# Substitutions in a minibinder against a Bacillaceae DUF2187 domain-containing protein

Target sequence: MNELGIAKFKANVQVGDIIRVGTTEIGYNDEKLSYHGEVIAIRDKDFILRESVVEFTISYKSVYWHCAE

Starting binder: MRRALREGLERLRRRSPELVRALYRLIERFPPEEFVREANRVIAEMPLSARARREAQLFLRPVAEGYFEEAKEALREVAQ

A model of the two together, with the target as the first chain:
Amino acid sequence: MNELGIAKFKANVQVGDIIRVGTTEIGYNDEKLSYHGEVIAIRDKDFILRESVVEFTISYKSVYWHCAE
Amino acid sequence: MRRALREGLERLRRRSPELVRALYRLIERFPPEEFVREANRVIAEMPLSARARREAQLFLRPVAEGYFEEAKEALREVAQ
Repeated sequence: MNELGIAKFKANVQVGDIIRVGTTEIGYNDEKLSYHGEVIAIRDKDFILRESVVEFTISYKSVYWHCAE
Repeated sequence: MRRALREGLERLRRRSPELVRALYRLIERFPPEEFVREANRVIAEMPLSARARREAQLFLRPVAEGYFEEAKEALREVAQ
């Protein structure tokens, strides 16, 4: 996301929200990483998403898509 | 899946051999859900680069998805 998208994310997304997130990061098998989980922290340059029992640190800059569940 | 897990752990070992050893000790002690909870705590508390933290968190995803035994075997191979 660019700076405008980050500001909109921080304004509209709250701790406790369940969201889906698409990122540009490449995981195993050369696939883009996406996530589905609960926001447990919103920080200056990243947020923490709990997917099942795993807690992921996600940079806003890597996010190209997100939506509420 | 086992090969991808092993390769991911080898990358993580280059960045933090201490973390790989900690994960090995945890996976030998705990069943899957407890292992992930303890690993989340260790990853949060240990001084790690952003890349090491990402690699560790990515390793936990297959464990949460049911590949615990494959992850344990990969850790046994890499932590030796």

All structures and binding effects here were computed, not measured.

## 1. R54H+Q57D

R54H+Q57D gave a large predicted loss against the starting design. Binder Q57 had hydrogen-bonded to the backbone of target E55 and T57 and rested against F56, while binder R54 had only grazed target E25. The variant could not be placed reliably. Aspartate is shorter than glutamine and lacks its hydrogen-bond donor, which may have cost the hold on that strand, though the substitutions were not separated.

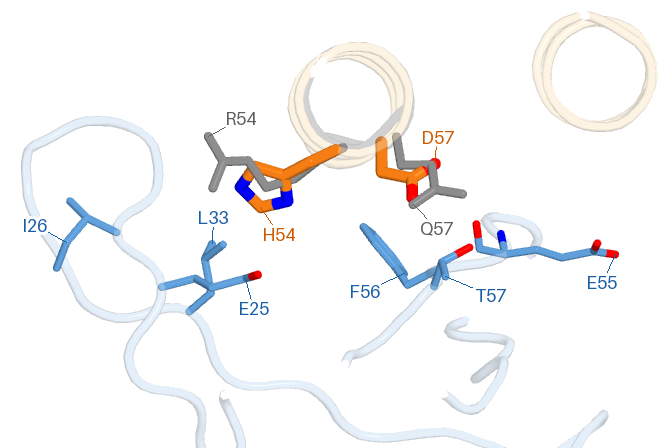
R54H+Q57D laid onto the earlier pose, with old side chains gray, new ones orange and target residues, including E25, E55, F56 and T57, blue. These views use one predicted model apiece and draw its polar contacts as dashes; the text goes by what most predictions agree on, which may be fewer bonds.

## 2. N40H+R54A+R61P

N40H+R54A+R61P was computed to be strongly unfavorable, and no clear binding mode emerged. Binder N40 had hydrogen-bonded to the backbone of target V53 and E55. Binder R61 had formed a salt bridge with target E51, bonded to the S34 backbone and lain against Y35 and F56. Proline cannot supply those polar contacts and may also have distorted helix 4.

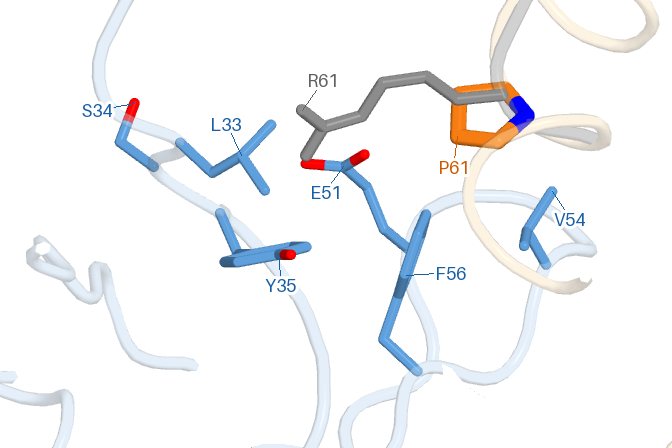
R61P overlaid on the earlier pose, with target S34, Y35, E51 and F56.

## 3. E33K+L58Q+L60P

With E33K+L58Q+L60P, the predicted loss was large. Binder L58 and L60 had made hydrophobic contacts with target L33 and V54, respectively, and binder E33 had just reached target V53. The new complex was uncertain, but removing both leucines and putting a proline inside helix 4 were plausible causes.

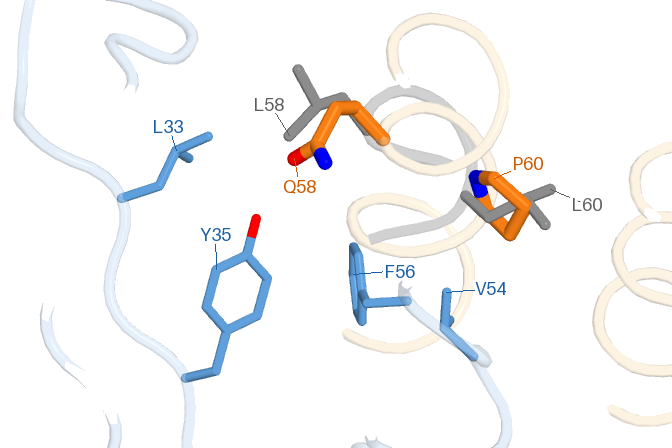
L58Q+L60P superimposed on the earlier pose, with target L33, Y35, V54 and F56.

## 4. A4L+V36I+L60Y

A4L+V36I+L60Y was computed to be very unfavorable. Binder A4 had sat against target Y28, binder V36 against target V53 and V54, and binder L60 against that same V54. Every replacement was bulkier, suggesting crowding, although no dependable structure was available to show it.

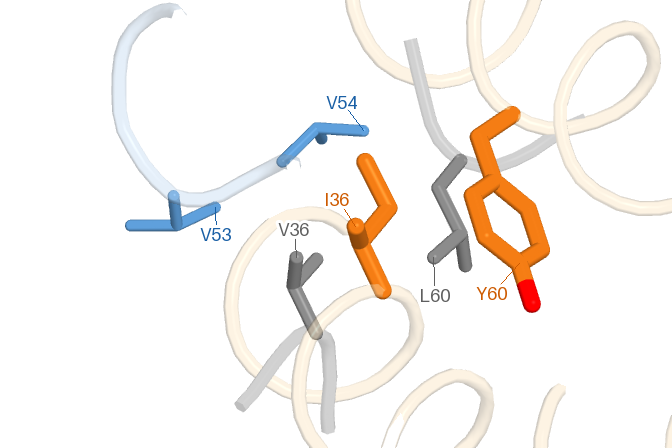
V36I+L60Y with target V53 and V54.

## 5. E33K+R37M+N40F

E33K+R37M+N40F produced a predicted loss, and its placement was unresolved. Of these helix 3 residues, E33 had hardly met the target and R37 had made no lasting contact. Phenylalanine cannot reproduce the hydrogen bonds from binder N40 to the backbone of target V53 and E55, making N40F the likeliest, though unproven, cause.

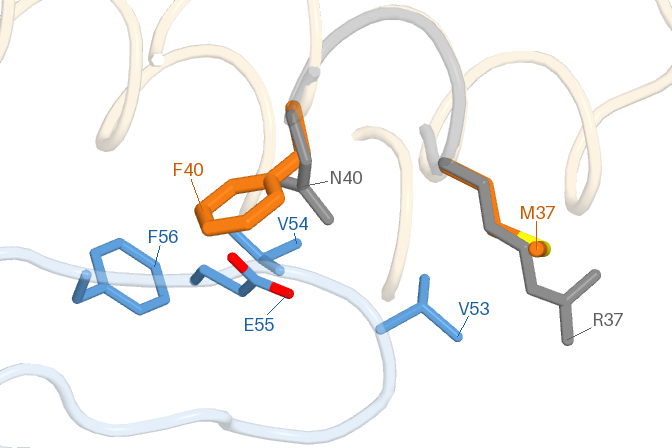
R37M+N40F laid onto the earlier pose, with target V53, V54, E55 and F56.

## 6. M1Q

M1Q gave a predicted gain and became the best design so far. Neither residue at the binder's N-terminus touched the target consistently, so local contacts did not explain the result. Elsewhere, binder R11 came to rest on target Y28, and binder R54 gained hydrogen bonds to target Y35 and the T57 backbone, suggesting an indirect effect.

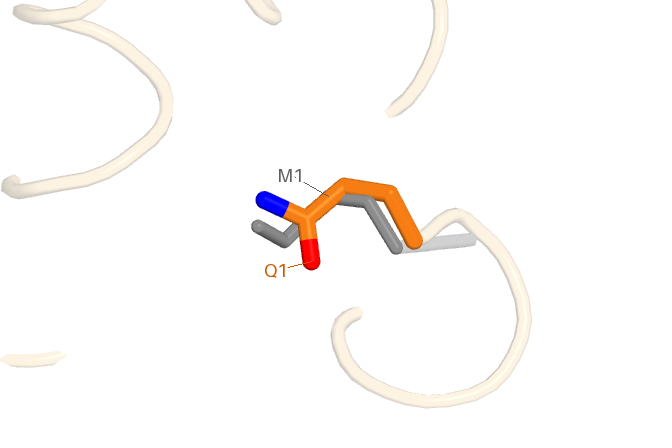
M1Q with the old binder laid onto the new pose and no target residue near enough to draw.

## 7. R54K+Q57K+L58Y

Added to the M1Q design, R54K+Q57K+L58Y was computed to be strongly unfavorable, with no reliable bound arrangement. Lysine kept the charge of binder R54 but not the branched group suited to engaging target E25, Y35 and T57 together. The variant also lost the strand-binding amide of binder Q57 and put a larger ring where binder L58 had met target Y28 and L33. Any of these could have contributed.

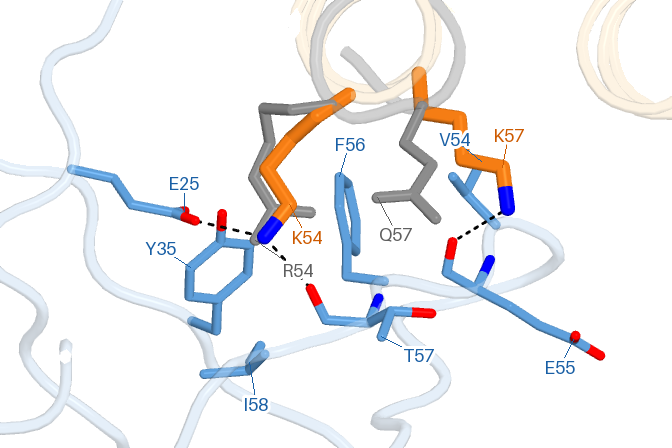
R54K+Q57K with target E25, Y35, E55, F56 and T57.

## 8. N40H+R54Y+L60E

A large predicted loss followed N40H+R54Y+L60E. Rings replaced binder N40 and R54, both of which had hydrogen-bonded to the target backbone, and a charge replaced binder L60 beside hydrophobic target V54. The complex was poorly defined, so broken hydrogen bonds and the cost of burying a carboxylate remained inferences.

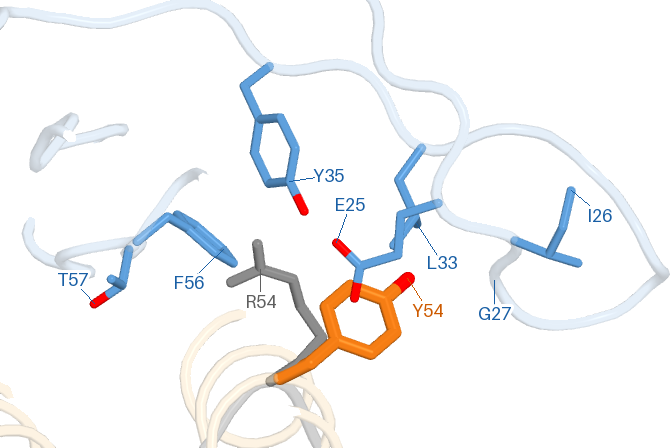
R54Y overlaid on the earlier pose, with target E25, I26, Y35 and T57.

## 9. R54Q

R54Q alone was computed to be highly unfavorable and left the binder without a clear position. From helix 4, the arginine had formed a salt bridge with target E25 and hydrogen bonds to Y35 and the T57 backbone. Glutamine is polar but shorter and neutral, so this site probably needed arginine's reach, charge or both.

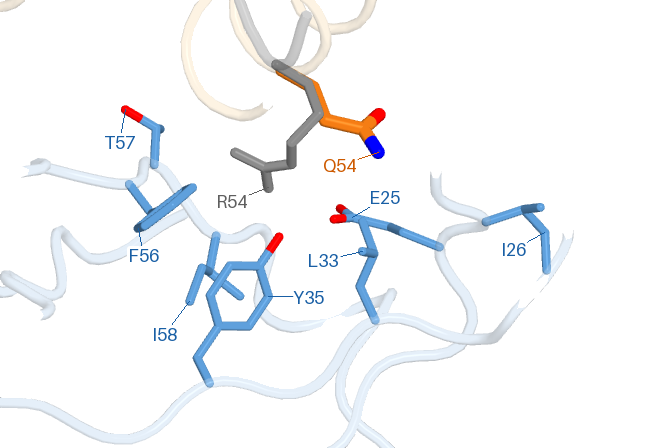
R54Q with target E25, I26, Y35 and T57.

## 10. V36L+E55Q+L58T

V36L+E55Q+L58T brought a large predicted loss and no trustworthy complex. Binder V36 had fitted against target V53 and V54, binder E55 had hydrogen-bonded to target Y28, and binder L58 had covered target Y28 and L33. Threonine offers less hydrophobic surface and suits helices less well than leucine, but its share of the loss was unknown.

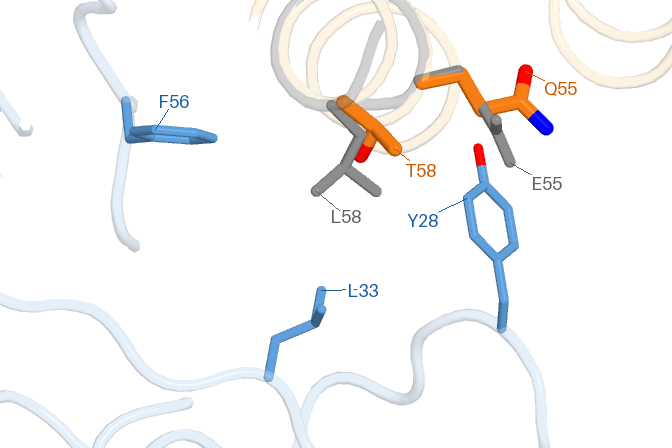
E55Q+L58T superimposed on the earlier pose, with target Y28, L33 and F56.

## 11. L5M+S16N+E65Q

L5M+S16N+E65Q was computed to be strongly favorable, and all three substitutions were carried forward with M1Q. In helix 1, binder M5 now brushed target Y28, while binder positions 16 and 65 still made no stable contact. Binder A4 regained contact with target Y28, and binder R53 settled against target T57. The contacts gained in variant 6 disappeared. These mixed shifts did not clearly explain so large a gain or single out a substitution.

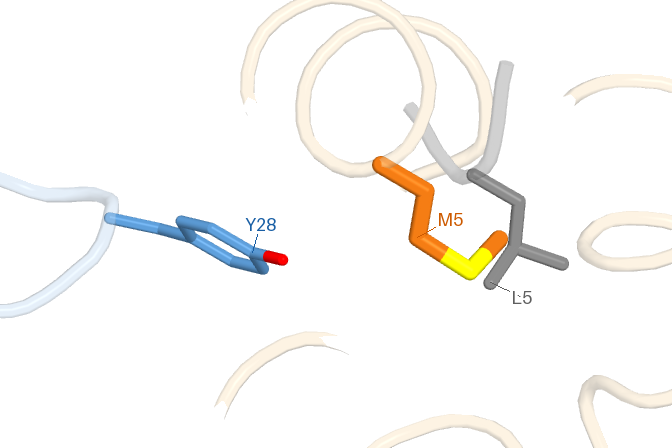
L5M with target Y28.

## 12. E55D

E55D led to a predicted loss against the best design so far. This binder residue in helix 4 only skimmed target Y28 before and after, so the contacts offered no explanation. Aspartate kept the charge, but its shorter reach or weaker preference for helices may have mattered.

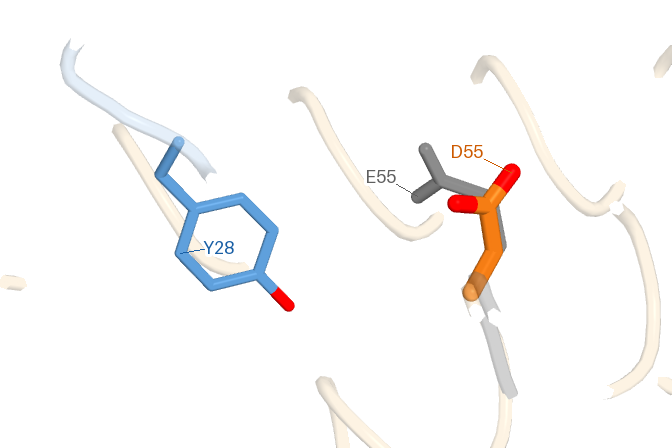
Binder E55D with target Y28.

## 13. F30L+E33I

F30L+E33I yielded a predicted gain, and both substitutions were kept. Where binder E33 had barely reached target V53, isoleucine now nestled against it from helix 3. Binder loop position 30 made no persistent contact either way. A nonpolar partner for the valine was a reasonable explanation, also fitting the losses in both E33K variants, though E33I was never tested alone.

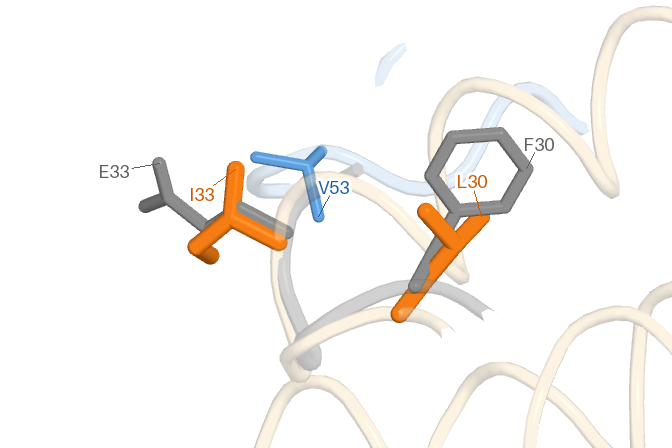
F30L+E33I with target V53.

## 14. A4T+G8A+L58R

For A4T+G8A+L58R, the predicted loss was large and the binding mode uncertain. Binder A4 had rested on target Y28, with binder G8 at the fringe of that contact, and binder L58 had lain across target G27, Y28 and L33. Larger residues in helix 1 may have crowded the tyrosine, while arginine would have brought a charge to a largely nonpolar patch.

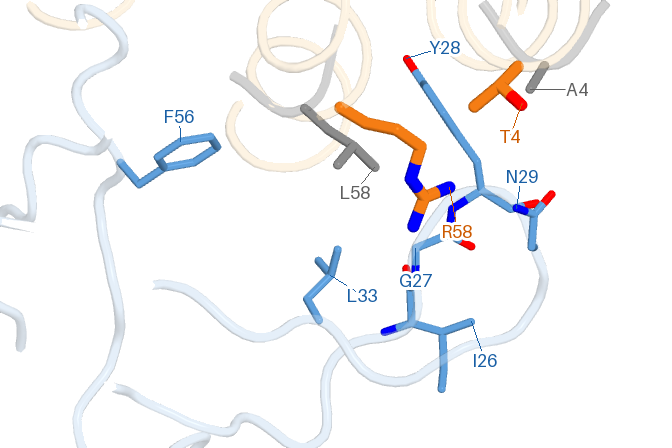
A4T+L58R laid onto the earlier pose, with target G27, Y28, N29 and L33.

## 15. L58Y+R61Y+P62L

L58Y+R61Y+P62L was computed to be very unfavorable, and no convincing complex formed. Tyrosine could not preserve the salt bridge from binder R61 to target E51, and may have fitted poorly in place of binder L58 on target Y28 and L33. Binder P62 had only grazed target Y28, but replacing it could have reshaped helix 4. These effects could not be separated.

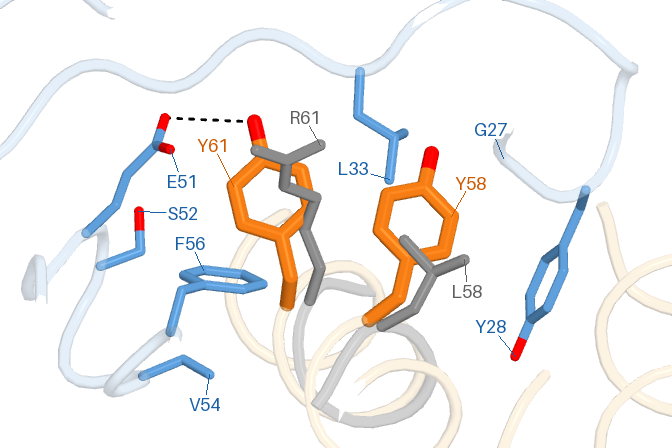
L58Y+R61Y with target Y28, L33, E51 and F56.

## 16. M5I+E18R+Y67H

M5I+E18R+Y67H was computed to be favorable and became the best design so far. Binder I5 touched target Y28 as lightly as methionine had, and binder positions 18 and 67, in helix 2 and a loop, had no regular target partner. Binder L58 lost its contact with target G27. Nothing in these contacts accounted for the gain.

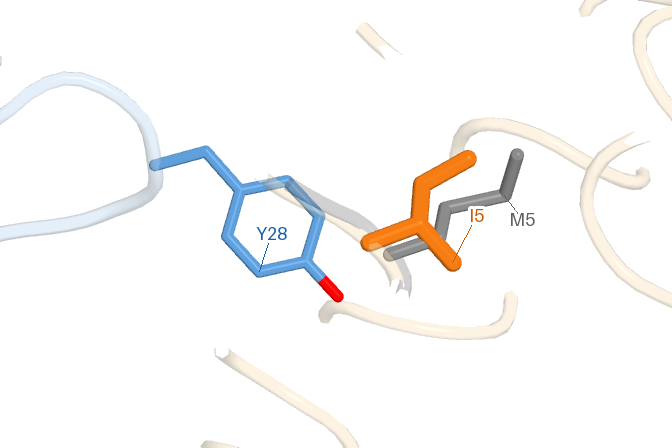
M5I with target Y28.

## 17. A4S

A4S resulted in a predicted loss. Serine in helix 1 still sat against target Y28, as alanine had. Its added hydroxyl may have suited the aromatic ring less well than a plain methyl group. A preference for a small, nonpolar residue would also fit the variants containing A4L and A4T.

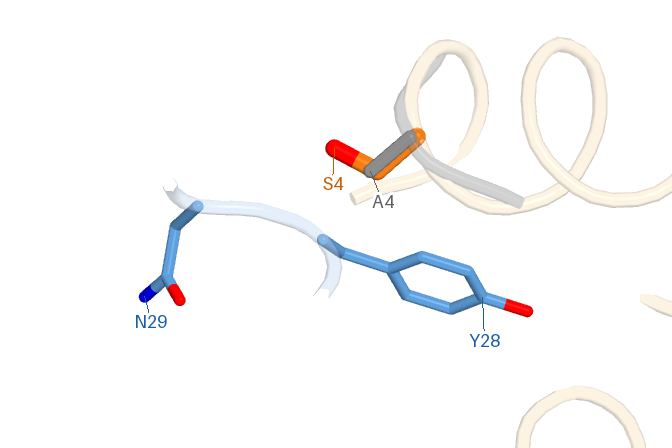
A4S with target Y28 and N29.

## Final design and what the predictions favored

The best design overall was variant 16, which differed from the start by M1Q+L5I+S16N+E18R+F30L+E33I+E65Q+Y67H. It showed a large predicted gain over the starting binder, and its interface was modelled with confidence.

Final binder: QRRAIREGLERLRRRNPRLVRALYRLIERLPPIEFVREANRVIAEMPLSARARREAQLFLRPVAQGHFEEAKEALREVAQ

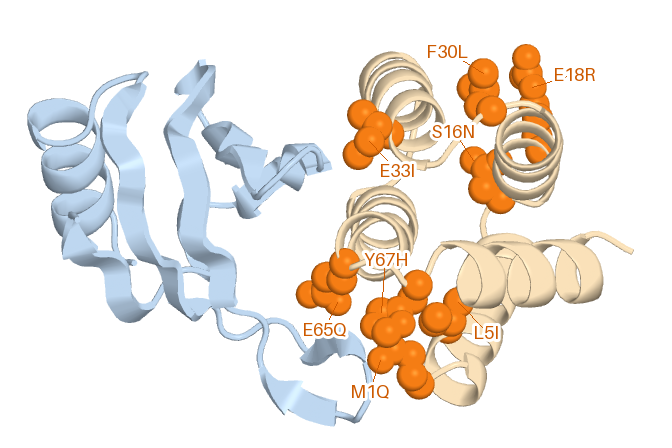
The whole final complex, with the target pale blue, the binder pale orange and side chains that differ from the start as orange spheres.

The predictions favored a binder whose helices 3 and 4 offered hydrogen bonds to the target backbone. The amides of binder N40 and Q57 served target V53, E55 and T57. Binder R61 paired with target E51, bonded to S34 and lay against Y35 and F56. Binder R54 ended up against target E25 and L33, bonded to the I26 backbone. Of these four binder residues, only R54 was tested alone.

Around them, the favored side chains were mostly nonpolar and modest in size: binder I33, V36 and L60 on the target V53 and V54 patch, binder L58 on target Y28 and L33, and a small alanine at binder position 4 against target Y28. Binder R53 added contact with target T57.

The predictions argued against R54Q, A4S and E55D individually. On the weaker evidence of combined substitutions, they also disfavored replacing binder N40, Q57 or R61, adding prolines to helix 4, and putting bulky or polar residues into the hydrophobic contacts. Every predicted gain left those central residues intact and came from substitutions at the rim of the interface or beyond it.